Student: The target is an archaeal nucleotidyl transferase. Where does the nanobody sit on it?

Target: MKAIILAGGRGKRLKPVTDYVPKPLVPIKNIPIIEWQIRYLKKFGIKEVIICTGYKTEMIENHLNMKDIGIKIKFSIEKTPLGTGGAIKKAGKMINEKSFFVLNGDTITNIDLKKLQKKKNAIAAIELRTKYGILETDDDKILNFREKKEISDTWMNAGIYHLEKTVLKELPDKGDIEKTVFPKYAKKGTLNTVKFKNTKWYSVDSFKDMEECALEIEKIIK

Starting nanobody: QLQLQESGPGLVKPSETLSLTCTVSGGSSSSRLRFVGWIRQPPGKGLEWIGHILSTDFILYNPSLENRVTISVDTSKNQFSLKLSSVTAADTAVYYCARIDKSEGGFAHRGQGTLVTVSS

Modelled complex:
């Protein structure tokens, strides 16, 4: 089983750091984000990882080639931004297996890939999060005021996919899978999901996200 | 309101260690020494990032400087420091302590700056 990591982003909200270091190499608890993601994949028996890169690719290659992480690493280098669909299609040329995983480059999680693998063409889903407080109301009266960021029974894309190899031929050379194949498959009833509750999940986009993730990351990736 | 003030010698000999302290006042005592760090501006050039503290045990450095730079924290004095070893004339600059905006990135607050000249 192989996995693709979509690691081509610029990390604009992590400036000034990302002016000097590509986002995959920015450390949390002294370990680069990309290494945390590889440790997670290795825990679930992934044998080979293909890393989609663009910004400061040479630094990422040099860093990972200098380390024995105990998993085979290949690079899919994008000279121009291809979008998520284009990136997966290009990296997919290195995949001969019937199915594979895709992980967004900013996602840190303990989502169980064995459960996700049971569904073909599946998106991992978690409960929707909000940055605002949740109000329970009766007409104009507030009955309960909560600082809970999760909304029960409303599901969001967790940025992890289990895809059949046949998806690759339907992906655009340039464009996002979220705007092309995913809507098309959903309309046909052939896009599945696996829902996860009580799991840890972070999208690391800012220094605030890094701080919050750092508090739990060693528990998430054991 | 958060305030940052640089202090330290303005003249350092080549091959020696540049040492500066930033004193932080205002703001919440629990957050004063988070997302703070050092930048510098060499004469006639743009700002260069040196390093930043995200928390007392989580410090990020510019890769081009990380072999020579150490940032340390003294929470009892609300201070953090910069040590840059093996200096040359290229290290002559105005040094600032500054805070990063944790949500949007970039510099939110900056001290007045202190000129450090590396010269015999």
């Amino acid at each position: 089983m192989k996995a693709i990591i979509l690691a081509g982003g610029r990390g604009k909200r992590l400036k000034p750091v990302t002016d000097y270091v590509p986002k995959p190499l920015v450390p949390i608890k002294n370990i680069p984000i990309i290494e945390w993601q590889i440790r997670y994949l290795k825990k679930f028996g992934i044998k080979e990882v293909i890393i989609c890169t663009g910004y400061k690719t040479e630094m990422i290659e040099n860093h990972l080639n200098m380390k024995d992480i105990g998993i085979k690493i290949k690079f899919s280098i994008e000279k121009t931004p291809l979008g998520t669909g284009g990136a997966i299609k290009k990296a997919g040329k290195m995949i001969n297996e019937k199915s594979f995983f895709v992980l967004n480059g900013d996602t840190i999680t303990n989502i169980d890939l064995k459960k996700l693998q049971k569904k073909k063409n599946a998106i991992a889903a978690i409960e929707l999060r909000t940055k605002y407080g949740i109000l329970e109301t009766d007409d104009d009266k507030i009955l309960n005021f909560r600082e809970k960021k999760e909304i029960s029974d409303t599901w969001m894309n967790a940025g992890i996919y289990h895809l059949e190899k046949t998806v690759l031929k339907e992906l655009p050379d340039k464009g996002d899978i979220e705007k092309t194949v995913f809507p098309k498959y959903a309309k046909k009833g052939t896009l599945n999901t696996v829902k996860f509750k009580n799991t840890k999940w972070y999208s690391v986009d800012s220094f605030k996200d890094m701080e919050e993730c750092a508090l739990e990351i060693e528990k998430i990736i054991k | 309101q958060l305030q940052l003030q640089e202090s330290g010698p303005g003249l350092v000999k080549p091959s020696e260690t540049l040492s500066l302290t930033c004193t932080v006042s205002g703001g919440s005592s629990s957050s004063r020494l988070r997302f703070v760090g050092w930048i510098r501006q060499p004469p006639g050039k743009g700002l260069e990032w040196i390093g930043h503290i995200l928390s007392t045990d989580f410090i990020l450095y510019n890769p081009s400087l990380e072999n020579r730079v150490t940032i340390s924290v003294d929470t009892s004095k609300n201070q953090f420091s910069l040590k840059l070893s093996s200096v040359t004339a290229a290290d002559t600059a105005v040094y600032y302590c500054a805070r990063i905006d944790k949500s949007e990135g970039g510099f939110a607050h900056r001290g007045q700056g202190t000129l450090v000249t590396v010269s015999s």

Tutor: It covers helices and loops around the target's Pro16, Pro27 and Phe207. Structures and outcomes alike come from computation, with nothing measured at the bench. Numbering is sequential along each chain, without an antibody scheme.

Student: The first step puts threonine in place of Lys102 and alanine in place of Gly105, in CDR3. Lys102 makes backbone hydrogen bonds with target Phe207 and Lys208; Gly105 grazes Arg13, Lys15 and Phe207. Better, worse or a tie?

Tutor: Far worse in predicted binding. No reliable pose emerges, so contacts cannot tell us which mutation is responsible.

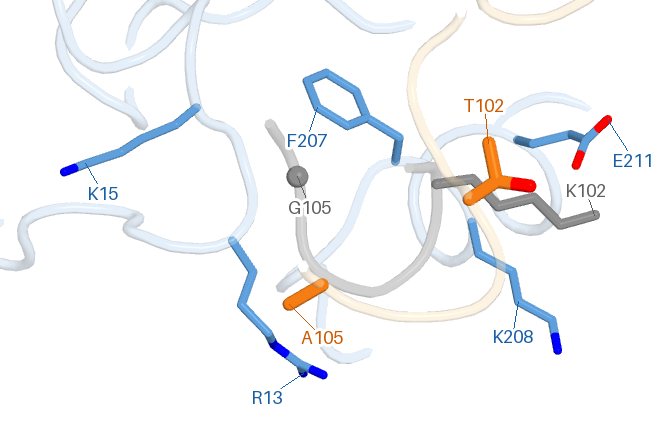
Threonine at 102 and alanine at 105 are overlaid on the earlier pose, with old side chains gray, new ones orange, and target residues including Arg13 and Phe207 blue. Each close-up shows one of several predicted models, with close polar atoms joined by dashes; some don't hold up in repeat predictions, and the text doesn't count them.

Student: Take glutamate in place of Gly105 and histidine in place of Phe107, which rests on target Pro16. Is binding diminished?

Tutor: Yes, predicted binding drops steeply, and the nanobody's placement is uncertain. Perhaps the loop needs glycine's flexibility, or Pro16 prefers a nonpolar ring.

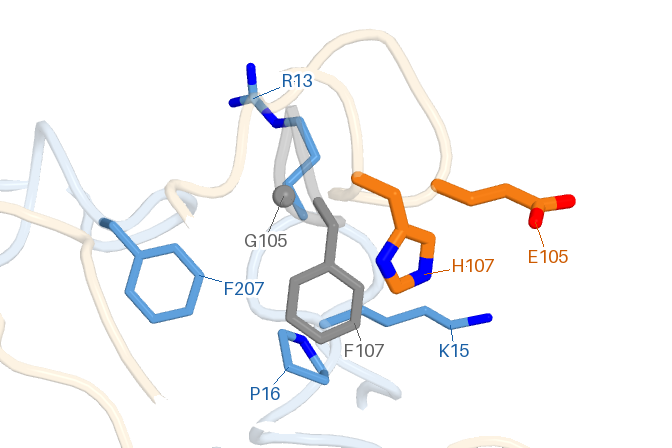
Glutamate at 105 and histidine at 107 are overlaid on the earlier pose near target Lys15 and Pro16.

Student: Now asparagine in place of Phe35 in CDR1, phenylalanine in place of Ile100 and alanine in place of Lys102. All three originals contact target Phe207, with Phe35 also reaching Glu211 and Ile100 reaching Pro16. Does the interaction weaken?

Tutor: Yes, it is predicted to weaken greatly, with no dependable pose. Removing one ring and adding another may spoil the fit around Phe207.

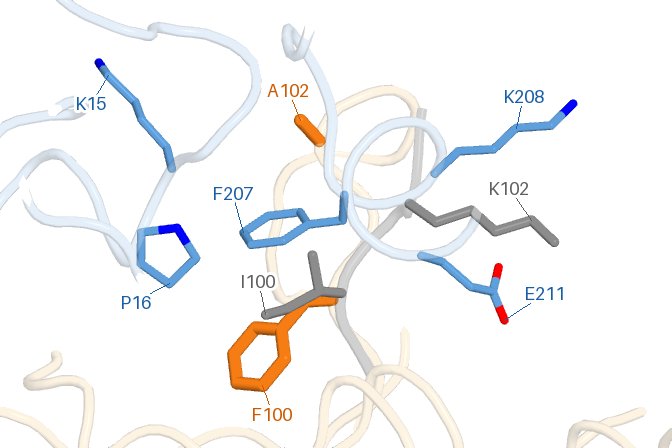
Phenylalanine at 100 and alanine at 102 are overlaid on the earlier pose near target Pro16 and Phe207.

Student: Suppose we built lysine in place of Arg34 in CDR1 and tryptophan in place of Phe58 in CDR2. Arg34 forms a salt bridge with target Glu211; Phe58 lies against Pro27, Ile28 and Met210. Would that beat the start?

Tutor: Most likely, yes, and it becomes the running best. Lysine keeps the salt bridge, while tryptophan trades Pro27 for Ala214. Both preserve the original chemistry, and either could supply the predicted gain.

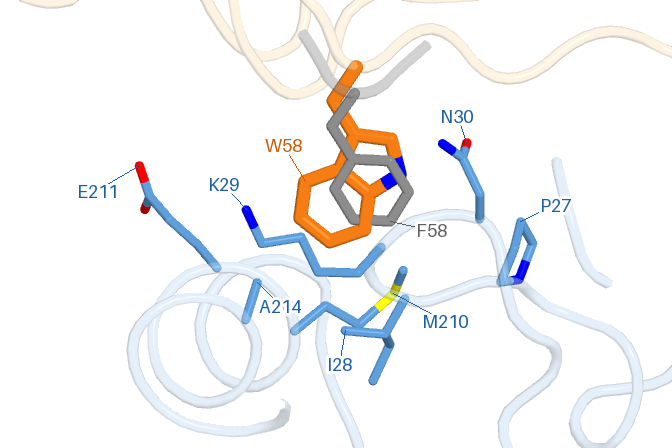
Tryptophan in place of Phe58 is shown with target Ile28, Met210 and Ala214.

Student: Next come isoleucine in place of Leu54 in CDR2, and glutamate in place of both Lys102 and Ser103. Leu54 touches target Phe207, Lys102 bonds to the target backbone, and Ser103 brushes Arg13, Ser206 and Lys208. How does it rank?

Tutor: Better by prediction, so all three carry forward. Ile54 adds contact with target Glu211, Glu102 keeps the backbone bonds, and Glu103 forms a salt bridge with Lys208. Negative charge plausibly suits this basic patch, though no mutation is isolated.

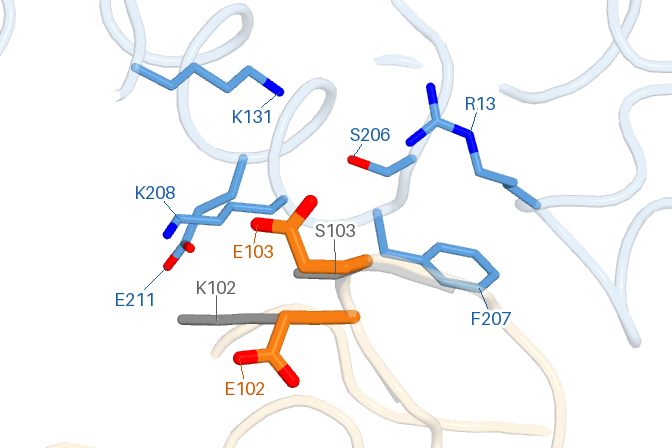
Glutamates at 102 and 103 are shown with target Arg13, Phe207 and Lys208.

Student: What about glutamine in place of Lys34, the partner of target Glu211, and aspartate in place of Glu104, which skims Lys12 and Arg13? Is binding reduced?

Tutor: Yes, sharply, in the prediction. Gln34 offers Glu211 only a hydrogen bond. The binder's Phe35 also loses Glu211, and its framework Trp49 loses a backbone hydrogen bond to Tyr20. The missing charge pair is a likely cause, though aspartate may contribute.

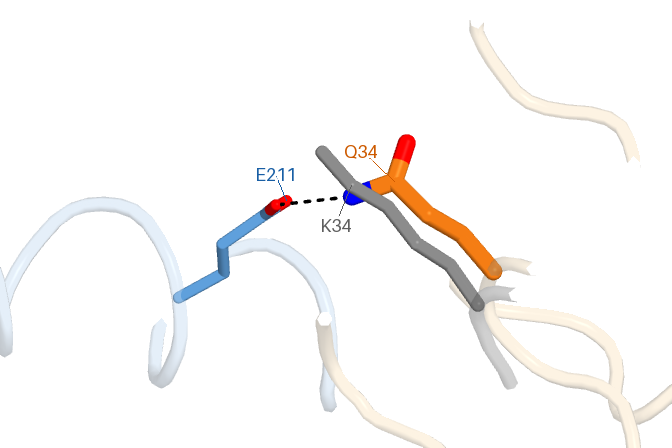
Glutamine in place of Lys34 is shown with target Glu211.

Student: Consider glutamine in place of both Glu103 and Gly105. In the running best, Glu103 pairs with target Lys208, and Gly105 bonds backbone to backbone with Arg13. Does this loosen the interaction?

Tutor: Yes, the modelled interaction is much weaker, without a trustworthy pose. Every variant replacing Gly105 so far fares this way, suggesting a side chain fits poorly there, although other mutations always accompany it.

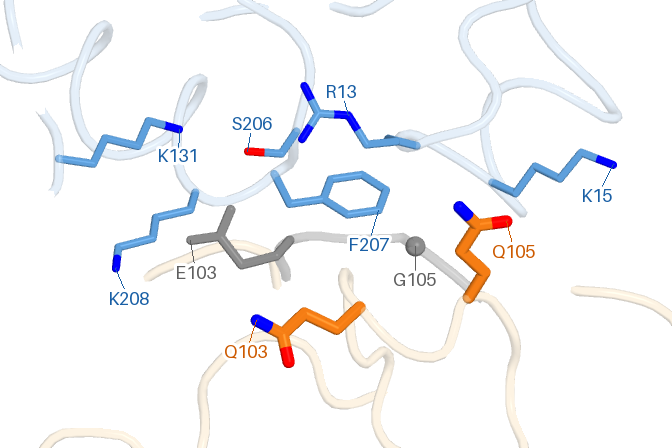
Glutamines at 103 and 105 are overlaid on the earlier pose near target Arg13 and Lys208.

Student: Would phenylalanine in place of Trp58, with aspartate in place of Glu103, beat the running best? Trp58 covers target Ile28, Met210 and Ala214, and Glu103 has its bridge to Lys208.

Tutor: Probably not; they are predicted to be even, so neither mutation is kept. Phe58 holds those contacts and adds Pro27, and the binder's Phe35 gains Lys208, but the shorter aspartate loses the bridge. A gain and a loss may cancel.

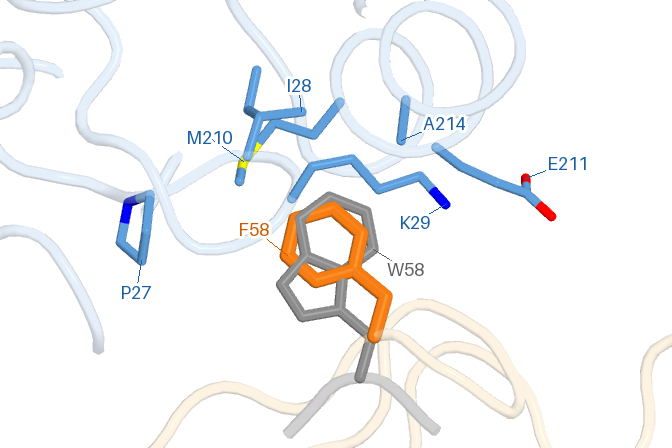
Phenylalanine in place of Trp58 is shown with target Pro27, Ile28 and Met210.

Student: Pair phenylalanine in place of Trp58, on that same patch, with lysine in place of Glu102, whose backbone bonds to target Phe207 and Lys208. Better, worse or level?

Tutor: Better, as computed, making this the running best. Phe58 again adds Pro27, and Lys102 keeps the backbone bonds. The binder's Phe35 gains Lys208 and its Leu60 gains Phe207. The smaller ring may fit better, with Glu103 retained this time, but lysine could also help.

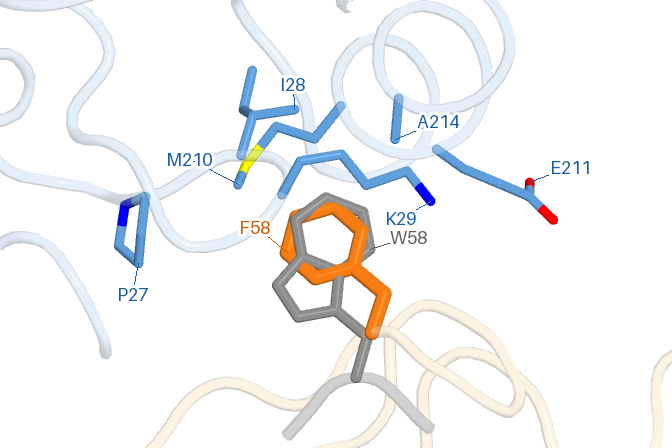
Phenylalanine in place of Trp58 is shown with target Pro27, Met210 and Ala214.

Student: Try leucine in place of both His52 in CDR2 and Phe107. They lean on target Phe207 and Pro16, respectively. Is binding diminished?

Tutor: No, predicted binding is about the same, and the running best stands. Leu52 still meets Phe207, although the binder's Leu60 no longer does, and Leu107 has no consistent partner. The ring at 107 seems dispensable here.

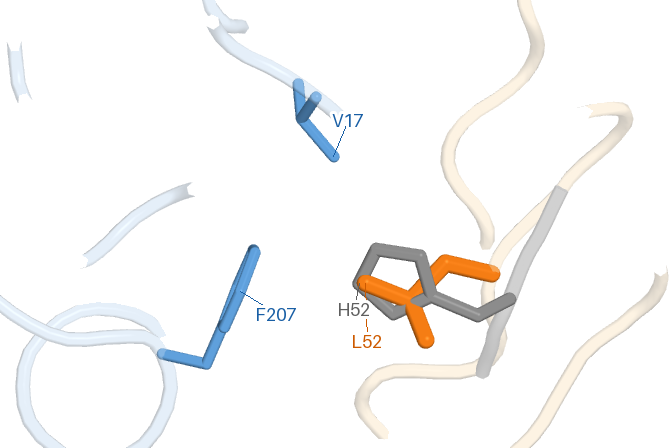
Leucine in place of His52 is shown with target Val17 and Phe207.

Student: Now isoleucine in place of Phe58 and arginine in place of Glu103. Phe58 spans its hydrophobic patch, while Glu103 now makes a salt bridge and a backbone hydrogen bond with target Arg13. Does the interaction suffer?

Tutor: Yes, it is expected to weaken severely. Ile58 retains only Ala214, and Arg103 merely skirts Arg13, Lys131, Ser206 and Lys208. Both lost packing and repulsion between positive charges are plausible causes.

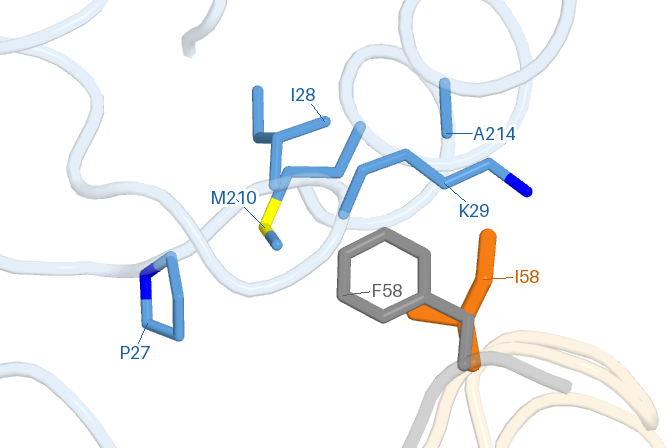
Isoleucine in place of Phe58 is shown with target Pro27, Met210 and Ala214.

Student: Imagine aspartate in place of Lys102, which bonds to the target backbone, and glutamine in place of Glu104, at the fringe of target Lys12 and Arg13. Would that outdo the running best?

Tutor: Probably not; the prediction puts them level, and nothing carries forward. Asp102 keeps the backbone bonds and adds one to Ser206, while Gln104 stays peripheral. Bonding through the main chain may explain why 102 accepts either charge.

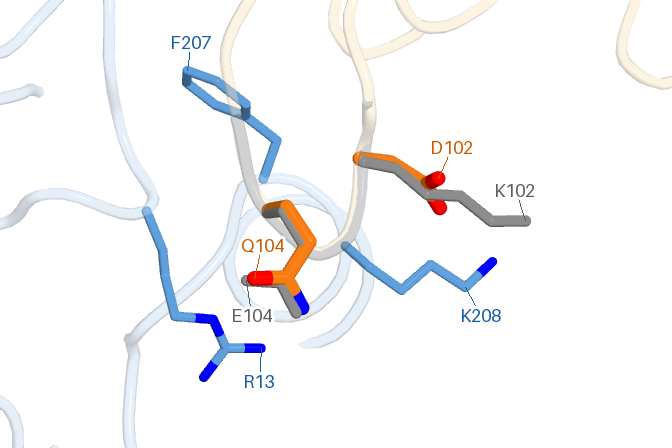
Aspartate at 102 and glutamine at 104 are shown with target Arg13, Phe207 and Lys208.

Student: How would you label tryptophan in place of both Lys102, which lies against target Lys208, and Phe107, which lies against Pro16?

Tutor: Far worse in predicted binding, with no settled placement. The bulky rings may crowd CDR3, but there are no reliable contacts to confirm that.

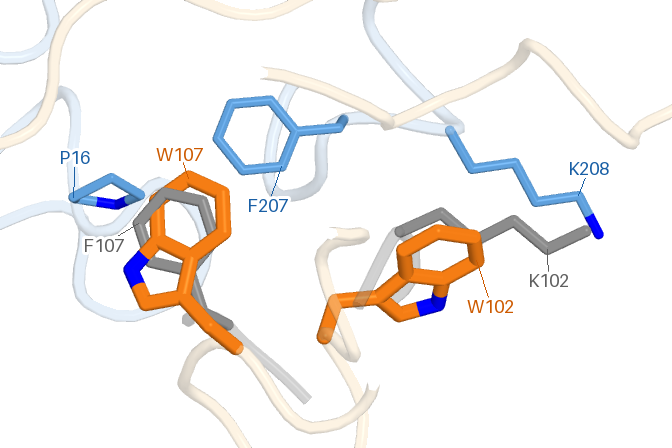
Tryptophans at 102 and 107 are overlaid on the earlier pose near target Pro16, Phe207 and Lys208.

Student: Take tyrosine in place of Lys34, valine in place of Phe58 and methionine in place of Phe107. The originals meet target Glu211, the Pro27 patch and Pro16, respectively. Does binding decline?

Tutor: Yes, computed binding falls a long way. Met107 keeps Pro16, but Tyr34 hardly reaches Glu211, and Val58 only grazes Pro27 and Asn30. The binder's Phe35, His52 and Ile54 lose contacts, while its Leu60 gains Val17 and its Lys102 gains Phe207 packing and a bridge to Glu211. That apparently cannot replace the original bridge and the ring at 58.

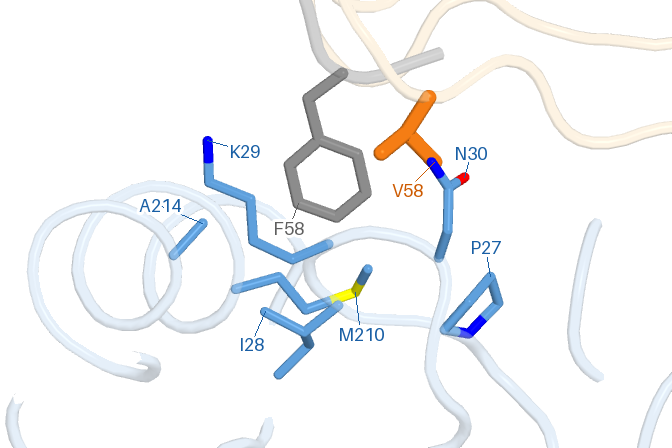
Valine in place of Phe58 is shown with target Pro27, Asn30 and Met210.

Student: Next, methionine in place of His52, asparagine in place of Ile54 and methionine in place of Glu104. His52 and Ile54 touch target Phe207, Ile54 also meets Glu211, and Glu104 brushes Lys12 and Arg13. Is the interaction weakened?

Tutor: Yes, greatly, by prediction. Met52 touches Val17 and Phe207, and Met104 touches Arg13, but Asn54 has no stable contact. The binder's Lys102 and Glu103 gain contacts as its Phe35, Phe58 and Leu60 lose some. A polar residue at 54 may suit Phe207 poorly, though the methionines could share the blame.

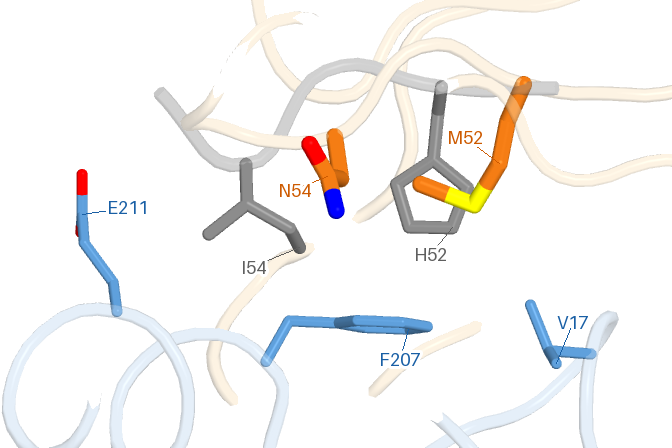
Methionine at 52 and asparagine at 54 are shown with target Val17, Phe207 and Glu211.

Student: Suppose we built isoleucine in place of Leu60 in CDR2 and aspartate in place of the peripheral Glu104. Leu60 nestles against target Pro27, Phe207 and Met210. Would it beat the running best?

Tutor: Probably not; it is predicted to fall far short. Ile60 keeps only Pro27, and Asp104 has no lasting contact. The binder's Phe35 loses Lys208 and its His52 loses Phe207. Branching nearer the backbone may disturb the packing, but both variants containing Asp104 fare badly, so it may matter too.

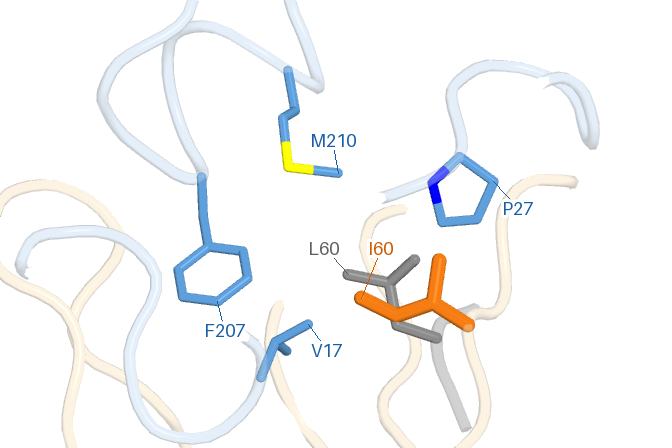
Isoleucine in place of Leu60 is shown with target Pro27, Phe207 and Met210.

Student: Which design ranks highest overall?

Tutor: The one from the ninth step, predicted to bind far better than the start. Its net changes are lysine in place of Arg34, isoleucine in place of Leu54 and glutamate in place of Ser103.

Final nanobody: QLQLQESGPGLVKPSETLSLTCTVSGGSSSSRLKFVGWIRQPPGKGLEWIGHIISTDFILYNPSLENRVTISVDTSKNQFSLKLSSVTAADTAVYYCARIDKEEGGFAHRGQGTLVTVSS

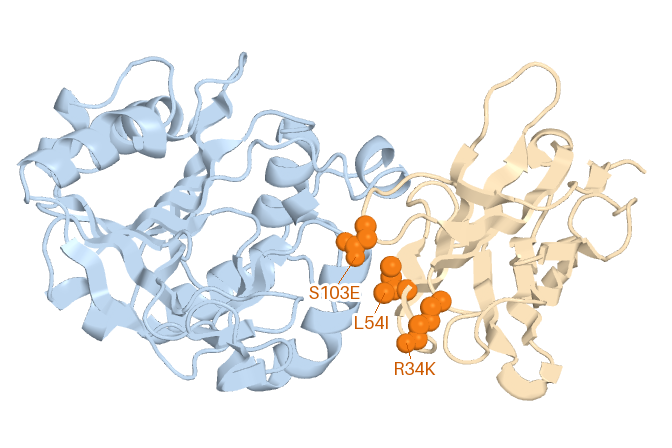
The whole final complex shows the target in pale blue and the binder in pale orange, with side chains that differ from the start as orange spheres.

Student: So what does this target want from a binder?

Tutor: The predictions favor close, mostly hydrophobic packing around target Phe207, supplied by the binder's Phe35, His52, Ile54, Leu60 and Ile100, with an aromatic ring at 58 over Ile28 and Met210. Framework Trp49, Asn62 and Pro63 cover the area around target Tyr20, though no step varies them.

They also favor complementary charges: a positive residue at 34 for target Glu211, and glutamate at 103 for Arg13 or Lys208. CDR3 attaches through backbone bonds at 102, Gly105 and Gly106, and 102 tolerates either charge.

Since mutations always come in groups, the cautions are inferences. The predictions argue against replacing Gly105, removing the charge at 34, or putting arginine at 103. They likewise disfavor asparagine at 35 or 54, beta-branched side chains at 58 or 60, aspartate at 104, and extra aromatic bulk in CDR3.